A phenylalanine on a helix, close to a leucine and a tyrosine, marked the hydrophobic side of this site on the HigA family addiction module antidote protein from Cytophagales. The binder was an antibody Fv. All structures and binding effects here were computed, and would need experiments to confirm them.

Target sequence: MPSIHSPSHPGQILDELYIKPHHLTITEVAEALGVARKNLYAVIKGEYSISVEMAFKLSKAFDTTPEFWLQAQLNFDLARGYKESKNIKVKRLIKDDE

Starting Fv: VH: QVQLQESGPGLVKPSETLSLTCTVSGFSVGANFLHWVRQAPGKGLEWLGVIISKGAAKYNTPFTSRLTISVDTSKNQFSLKLSSVTAADTAVYYCAREFVNYFLHWGQGTLVTVSS VL: EIVLTQSPDFQSVTPKEKVTITCRASQSIDDNLHWYQQKPDQSPKLLIKHADFLESGIPSRFSGSGSGTDFTLTINSLEAEDAATYYCQQVYDFLVTFGQGTKLEIK

A model of the two together, with the target as the first chain:
């Protein structure tokens, strides 16, 4: 079954838009990035966040910016935050003019 | 200050290619999901497609054979090409920046008329 | 493809009244439903994000609710400047759909 998130986790973007279209294996990518295969697999499954170091590695490997990967991670995290924040109760400290 | 600005010819002949450019400032095209949306006169909003990264775009199904969206990171621009246009392609065309599934910033829109 | 269906297509409303617009998704989209206002000859303007979060700078008379498939935009006390067309929007697997729009006019 597809595990498509909205917005997509950067690991899903990596797998579907970079790895699969270029016919690369997880082993080849992990070796090029200098990371353990299980770490890369966890990123692809959306279990691990993209670190700054990983974002720079991905940017060099796939000719992107590191900001692209970090922004994708931020988008994913904030979407979860909007859903989860409904349970957060915090006193407003800044008063409206109205 | 974030801005998106559409530019291109306002008049295109039937069967030719409609070509538009969106010039952005205040953010990098290389770090954002960027969309084209159009609106025919008196009609609703119609999503055309998104450029996710250089070489990675997704298109609304009716346009997959005619539409190309591309990005030029050196100029901080992204572009739309729609081939084989007809009068049905007459619309206001908007570029937009997606943030967390919603369109946070929109261009002002540019009217493109397809007419002989 | 996820279809968003708005109701009503058109509504003529008296100032100061409460207005309710609905958007129904063809499958669950959790809280990933967003609302826009568009006035004639203008770009759409974000009002509500993620079902019920009011965008900065939008008057508090606007609110949103819903989850899953059924969503509502409410204008608690209609102002003359609220005459516009309203759209709902979602994204799934990079693919975007908009509702067909709801036009509000002042009686």
């Amino acid at each position: 079954m597809p595990s498509i998130h909205s917005p997509s986790h950067p690991g899903q973007i990596l797998d579907e838009l970079y790895i699969k279209p270029h016919h690369l294996t997880i082993t080849e990518v992990a070796e090029a990035l200098g990371v353990a295969r299980k770490n890369l697999y966890a990123v692809i499954k959306g279990e691990y966040s993209i670190s700054v170091e990983m974002a720079f590695k991905l940017s060099k490997a796939f000719d992107t910016t590191p900001e692209f990967w970090l922004q994708a991670q931020l988008n994913f995290d904030l979407a979860r935050g909007y859903k989860e924040s409904k349970n957060i109760k915090v006193k407003r400290l800044i008063k409206d003019d109205e | 200050q974030v801005q998106l600005q559409e530019s291109g010819p306002g008049l295109v002949k039937p069967s030719e290619t409609l070509s538009l450019t969106c010039t952005v400032s205040g953010f990098s095209v290389g770090a954002n999901f960027l969309h084209w949306v159009r609106q025919a006169p008196g009609k609703g909003l119609e999503w055309l497609g998104v450029i996710i990264s250089k070489g990675a775009a997704k298109y609304n199904t009716p346009f997959t054979s005619r539409l190309t969206i591309s990005v030029d990171t050196s100029k901080n621009q992204f572009s739309l090409k729609l081939s084989s246009v007809t009068a049905a392609d007459t619309a206001v065309y908007y570029c937009a920046r997606e943030f967390v599934n919603y369109f946070l910033h929109w261009g002002q829109g540019t009217l493109v008329t397809v007419s002989s | 493809e996820i279809v968003l269906t708005q109701s009503p297509d058109f509504q003529s409303v008296t100032p100061k009244e409460k207005v309710t617009i609905t958007c129904r998704a063809s499958q669950s989209i959790d809280d990933n439903l967003h609302w826009y206002q568009q006035k004639p000859d203008q770009s759409p303007k974000l009002l509500i994000k993620h079902a019920d979060f009011l965008e900065s700078g939008i008057p508090s008379r606007f609110s949103g609710s819903g989850s899953g498939t059924d969503f509502t935009l409410t204008i608690n006390s209609l102002e003359a400047e609220d005459a516009a067309t309203y759209y709902c929007q979602q994204v799934y697997d990079f693919l975007v759909t908009f509702g067909q729009g709801t036009k509000l006019e002042i009686k």

Numbering is sequential along each chain. Antibody residues are labelled heavy or light, and unlabelled residues belong to the target. Each mutant was compared with the template, the best design up to that point.

## Light His50→Trp

Light His50→Trp was expected to leave binding about as it was. This CDR-L2 histidine rested against Ala79 and Tyr82, and the larger tryptophan kept both contacts while reaching Pro7. Hydrogen bonds around His5 and Ser6 were reshuffled without clear benefit, so the starting Fv remained the template.

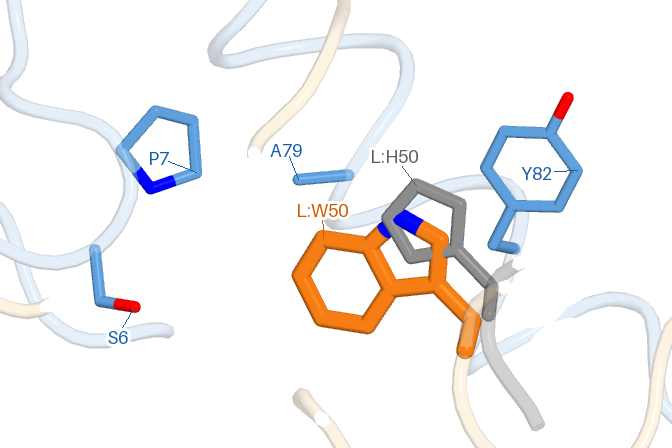
Light His50→Trp, with the old side chain gray, the new one orange, and target Ser6, Pro7, Ala79 and Tyr82 blue. In every panel, a dashed line is a polar contact in that particular model; a bond that most other predictions lack is treated as absent in the text.

## Light Asp30→Tyr/Val91→Thr

With light Asp30→Tyr/Val91→Thr, the Fv was predicted to grip far more loosely than the template. Light Asp30 in CDR-L1 had formed a salt bridge with Lys83, and light Val91 in CDR-L3 a backbone hydrogen bond to Ser6. Losing the charge pair may have hurt, but the mutant gave no reliable pose and the substitutions were not separated. Both were dropped.

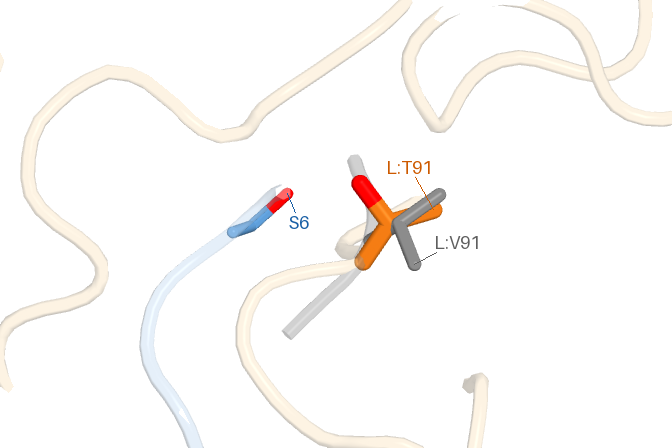
Light Val91→Thr beside target Ser6.

## Heavy Phe33→Met/Asn101→Thr

Heavy Phe33→Met/Asn101→Thr was modelled as a weaker binder and was not kept. The CDR-H1 ring had lain against Phe68, while the CDR-H3 asparagine hydrogen-bonded to Ser6 and touched Pro7. The new contacts were uncertain, though methionine lacks an aromatic face and threonine has less reach than asparagine.

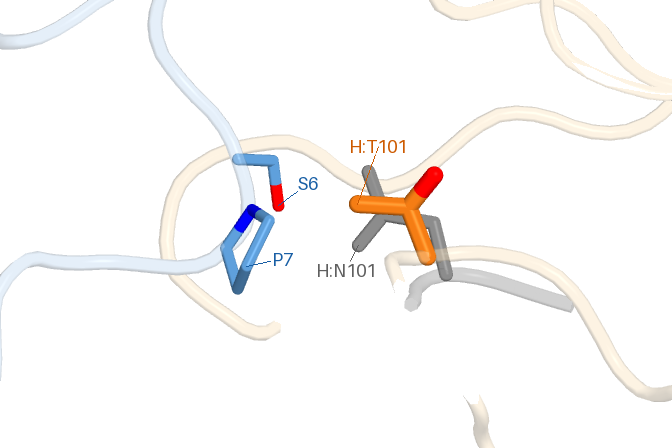
Heavy Asn101→Thr with target Ser6 and Pro7.

## Heavy Ala56→Trp/light Asp30→Val

When heavy Ala56→Trp/light Asp30→Val was introduced, predicted binding weakened greatly, and the template stood. Heavy Ala56 in CDR-H2 had only grazed Leu17, but may have lacked room for an indole. Valine, meanwhile, could not replace the charge facing Lys83. Without a trustworthy pose, either explanation remained possible.

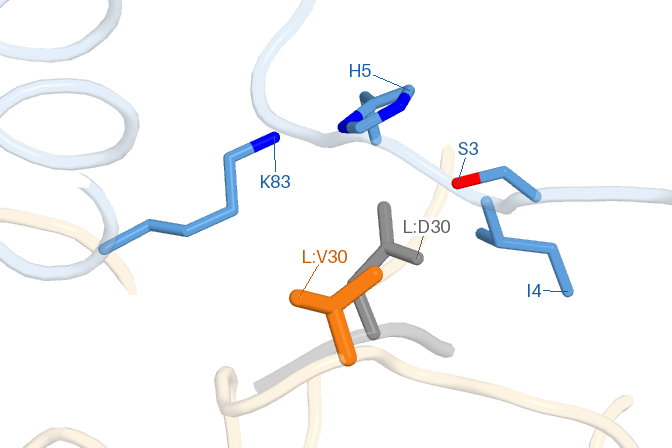
Light Asp30→Val with target Ser3, Ile4, His5 and Lys83.

## Heavy Ala31→Leu

Here heavy Ala31→Leu sharply lowered computed binding and was discarded. The CDR-H1 alanine had fitted against Glu67. The mutant could not be placed with confidence, but a bulky hydrocarbon plausibly crowded this polar patch.

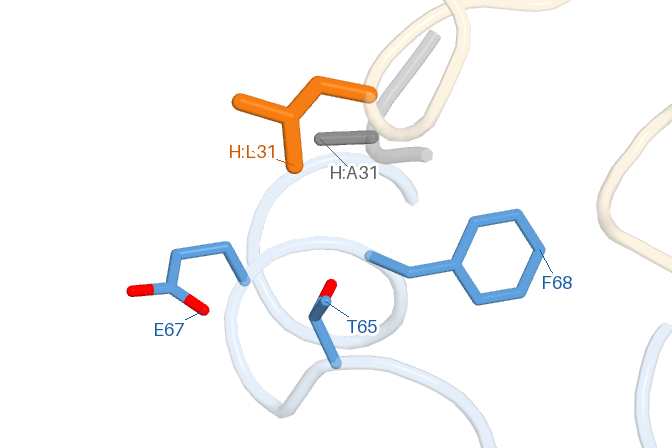
Heavy Ala31→Leu near target Thr65, Glu67 and Phe68.

## Heavy Ser53→Tyr

Carrying heavy Ser53→Tyr, the Fv was predicted to bind worse than the template. The CDR-H2 serine had hydrogen-bonded to Tyr18 and touched Phe68. Tyrosine holds its hydroxyl much farther out and may have been too large here, although no dependable pose showed this. It was set aside.

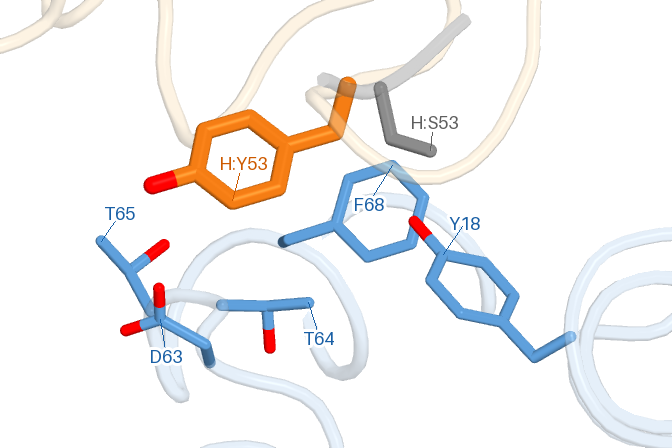
Heavy Ser53→Tyr with target Tyr18, Asp63, Thr65 and Phe68.

## Heavy Ile52→Leu/Ser53→Gly

Heavy Ile52→Leu/Ser53→Gly was expected to improve binding, and became the template. Leucine kept the isoleucine's contacts with Leu17 and Phe68 and added a backbone hydrogen bond to Tyr18, while glycine gave up the serine's bond and only brushed Tyr18 and Phe68.

Nearby, heavy Phe33 reached Ala72, heavy Ala56 met Tyr18, and heavy Lys58 settled against Leu17. This suggested that CDR-H2 seated better as a whole, though neither substitution could be credited alone.

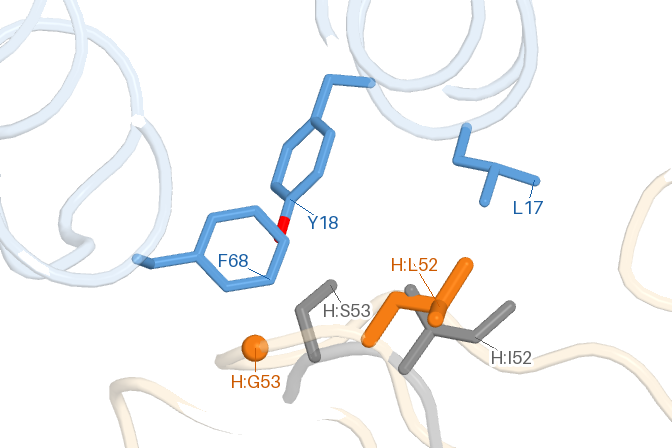
Heavy Ile52→Leu/Ser53→Gly with target Leu17, Tyr18 and Phe68.

## Light Val91→Gly

Once light Val91→Gly was made, the modelled grip was looser than the template's, so valine stayed. The backbone hydrogen bond to Ser6 disappeared, as did bonds from heavy Asn101 to Ser6 and light Asp93 to Gln12. The branched valine may have steadied a loop that glycine left too flexible.

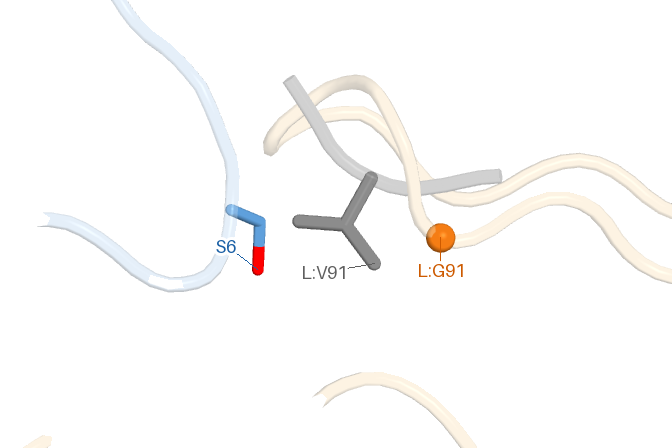
Light Val91→Gly beside target Ser6.

## Heavy Gly30→Ala/Leu52→Ile

Heavy Gly30→Ala/Leu52→Ile was a weaker predicted binder and was dropped. Alanine lost the glycine's backbone hydrogen bond to Thr65. Isoleucine still touched Leu17 and Phe68 but lost the backbone bond to Tyr18. Backbone positioning therefore seemed important, at either position or both.

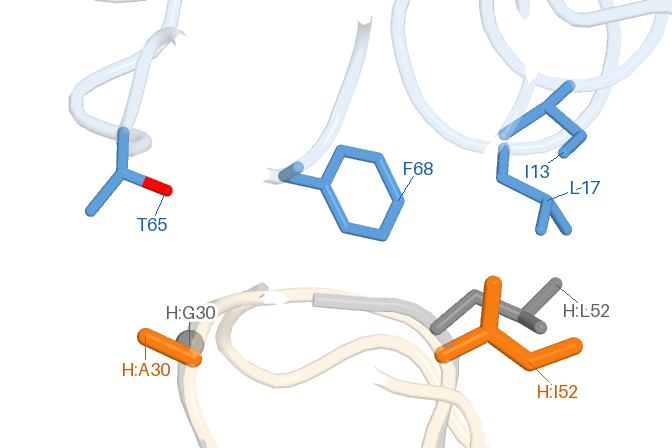
Heavy Gly30→Ala/Leu52→Ile with target Ile13, Leu17, Thr65 and Phe68.

## Heavy Ala31→Ser/light Asn32→Phe

Introducing heavy Ala31→Ser/light Asn32→Phe left computed binding about the same. Serine kept the Glu67 contact and hydrogen-bonded to Thr65, while the CDR-L1 phenylalanine, like the asparagine before it, hardly engaged the target. Heavy Val100 gained a backbone bond to Asn75, but heavy Gly30 lost its bond to Thr65, and CDR-H3 lost some packing on Leu78 and Tyr82. These changes apparently cancelled, and the template was unchanged.

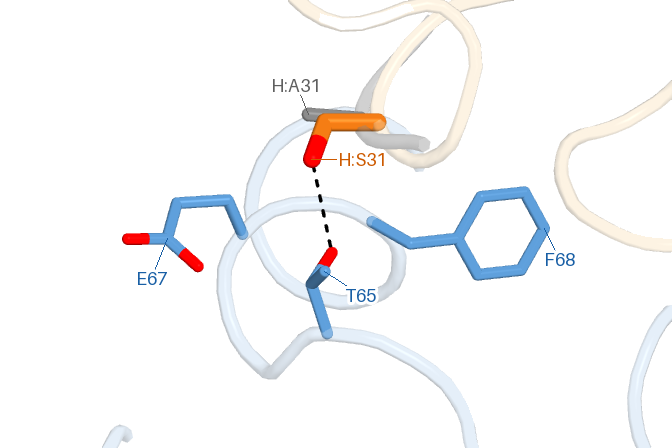
Heavy Ala31→Ser near target Thr65, Glu67 and Phe68.

## Heavy Phe33→Met

On its own, heavy Phe33→Met greatly lowered predicted binding and was rejected. The template's ring lay against Ile13, Phe68 and Ala72. The mutant's pose was uncertain, but a flexible methionine probably could not cover that hydrophobic patch as a flat ring did.

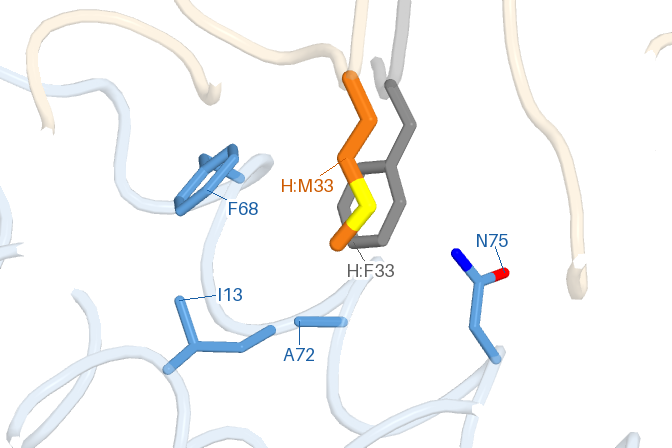
Heavy Phe33→Met with target Ile13, Phe68, Ala72 and Asn75.

## Light Asp93→Ser

Carrying light Asp93→Ser, the Fv was predicted to bind better, and it became the template. The CDR-L3 aspartate had hydrogen-bonded to Gln12 but sat near the similarly negative Glu16. Serine kept that bond, added a backbone bond to Ser8, and presumably relieved the repulsion.

Glu16 now formed a salt bridge with heavy Lys58, and backbone bonds appeared from heavy Val100 to Asn75 and light Phe94 to Ser8. These gains apparently outweighed the lost contacts of heavy Leu52 with Phe68, heavy Asn101 with Ser6, and light Asp31 packing against Lys86.

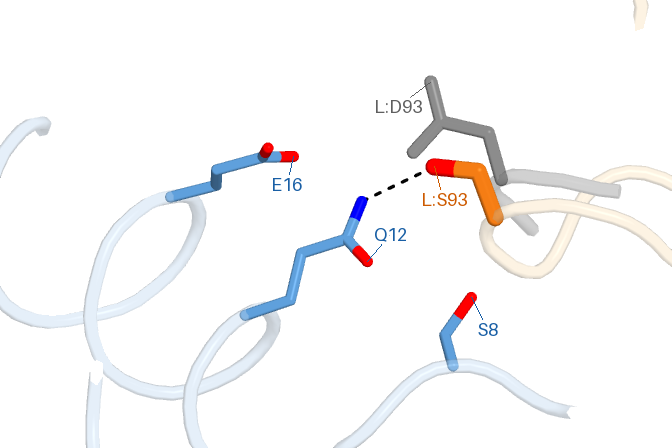
Light Asp93→Ser with target Ser8, Gln12 and Glu16.

## Heavy Gly30→Ser/Lys58→Gln

Heavy Gly30→Ser/Lys58→Gln was expected to weaken binding severely and was not kept. Glutamine still lay against Leu17 but lacked the charge for the Glu16 salt bridge, and serine lost the backbone bond to Thr65. Heavy Lys54 also lost contacts with Tyr18 and Asp63. Either substitution could have driven the decline.

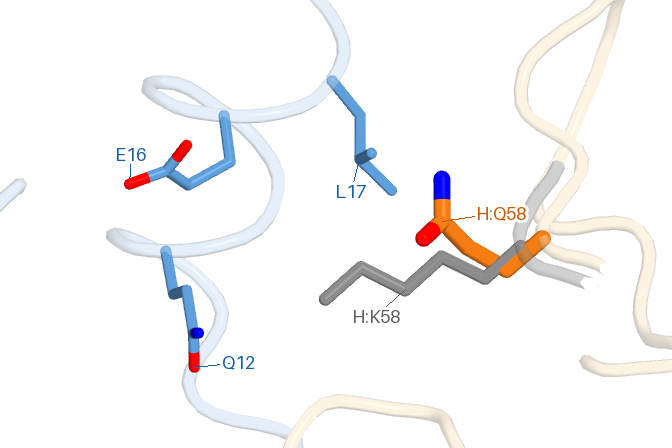
Heavy Lys58→Gln with target Gln12, Glu16 and Leu17.

## Light Val91→Gly, with light Ser93

With light Val91→Gly on this template, the predicted grip was far looser, and valine was retained. It had no stable target contact here, and glycine only skimmed Ser6 and Pro7, so direct contacts did not explain the result. CDR-H2 lost interactions with Glu16, Tyr18 and Asp63, suggesting that the valine helped orient the wider interface.

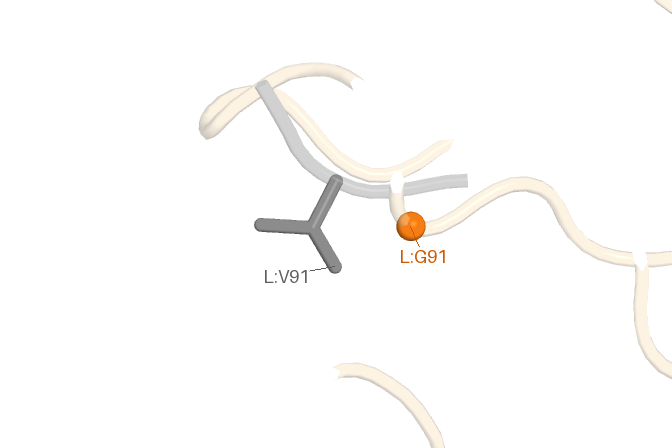
Light Val91→Gly, with no target residue near enough to draw.

## Heavy Ala31→Met

Heavy Ala31→Met was modelled as a much weaker binder and was discarded. Methionine still touched Glu67, but heavy Gly30 lost its Thr65 bond and heavy Phe33 left Phe68 and Ala72. Despite new CDR-H2 contacts, the longer side chain seemed to lever CDR-H1 away.

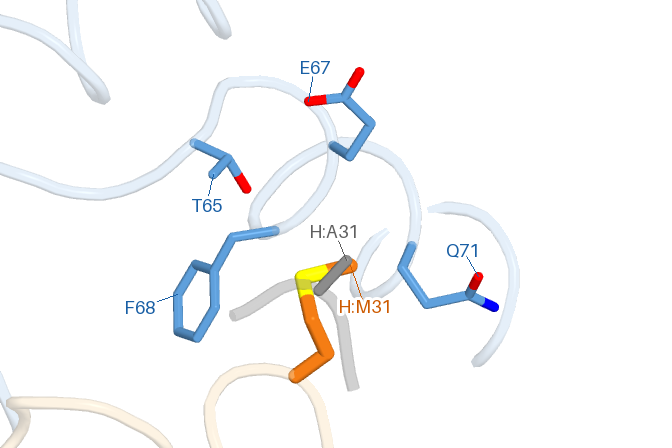
Heavy Ala31→Met with target Thr65, Glu67, Phe68 and Gln71.

## Light Phe94→Ser

When light Phe94→Ser was introduced, computed binding fell steeply, so the template stood. The CDR-L3 phenylalanine had covered Ser8, Gln12 and Ile13, with a backbone bond to Ser8. Serine scarcely reached Ser8, and gains elsewhere apparently could not replace the surface buried by the ring.

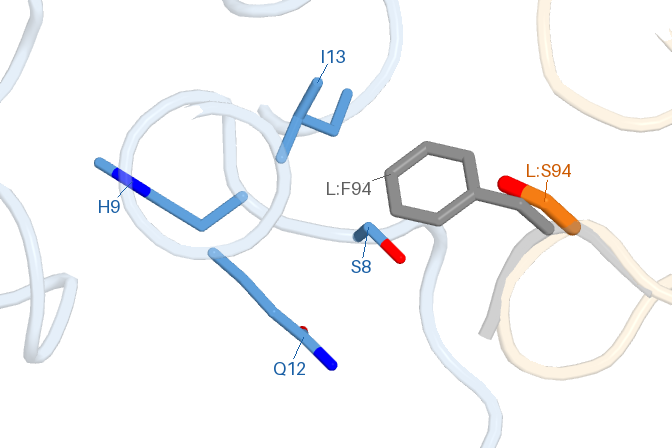
Light Phe94→Ser with target Ser8, His9, Gln12 and Ile13.

## The resulting Fv

The best design carried heavy Ile52→Leu/Ser53→Gly and light Asp93→Ser. It was predicted to bind far better than the start, with moderate confidence in the modelled interface.

Final Fv: VH: QVQLQESGPGLVKPSETLSLTCTVSGFSVGANFLHWVRQAPGKGLEWLGVILGKGAAKYNTPFTSRLTISVDTSKNQFSLKLSSVTAADTAVYYCAREFVNYFLHWGQGTLVTVSS VL: EIVLTQSPDFQSVTPKEKVTITCRASQSIDDNLHWYQQKPDQSPKLLIKHADFLESGIPSRFSGSGSGTDFTLTINSLEAEDAATYYCQQVYSFLVTFGQGTKLEIK

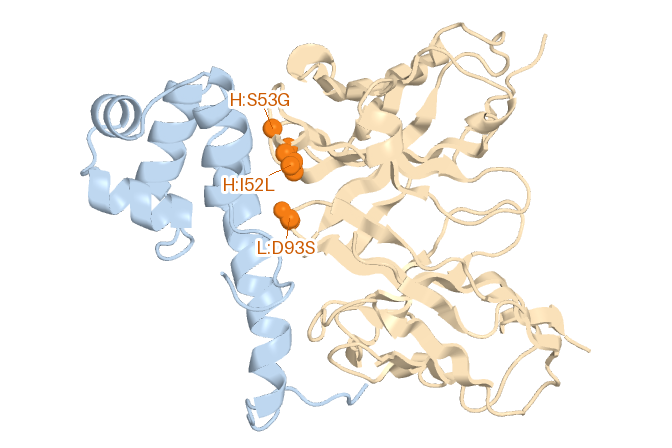
The final complex, with the target pale blue, the binder pale orange, and side chains that differ from the start as orange spheres.

The predictions favored aromatic rings at heavy 33, against Ile13, Phe68 and Ala72, and at light 94, against Ser8, Gln12 and Ile13. They also favored compact residues at heavy 30 and 31, and leucine with glycine at heavy 52 and 53 beside Leu17 and Tyr18. Near Glu16, the preferred arrangement was a neutral hydrogen-bonding residue at light 93 and a lysine at heavy 58.

Heavy Phe99 and Val100, with light Lys49, His50 and Phe53, covered the Leu78, Ala79 and Tyr82 patch, while light Asp30, Asp31 and Asp52 paired with Lys83 and Lys86, although most of these positions were never varied. The models argued against bulk at heavy 31 or 53, a negative charge beside Glu16, removing either central ring, and glycine at light 91, even when its valine made no steady contact.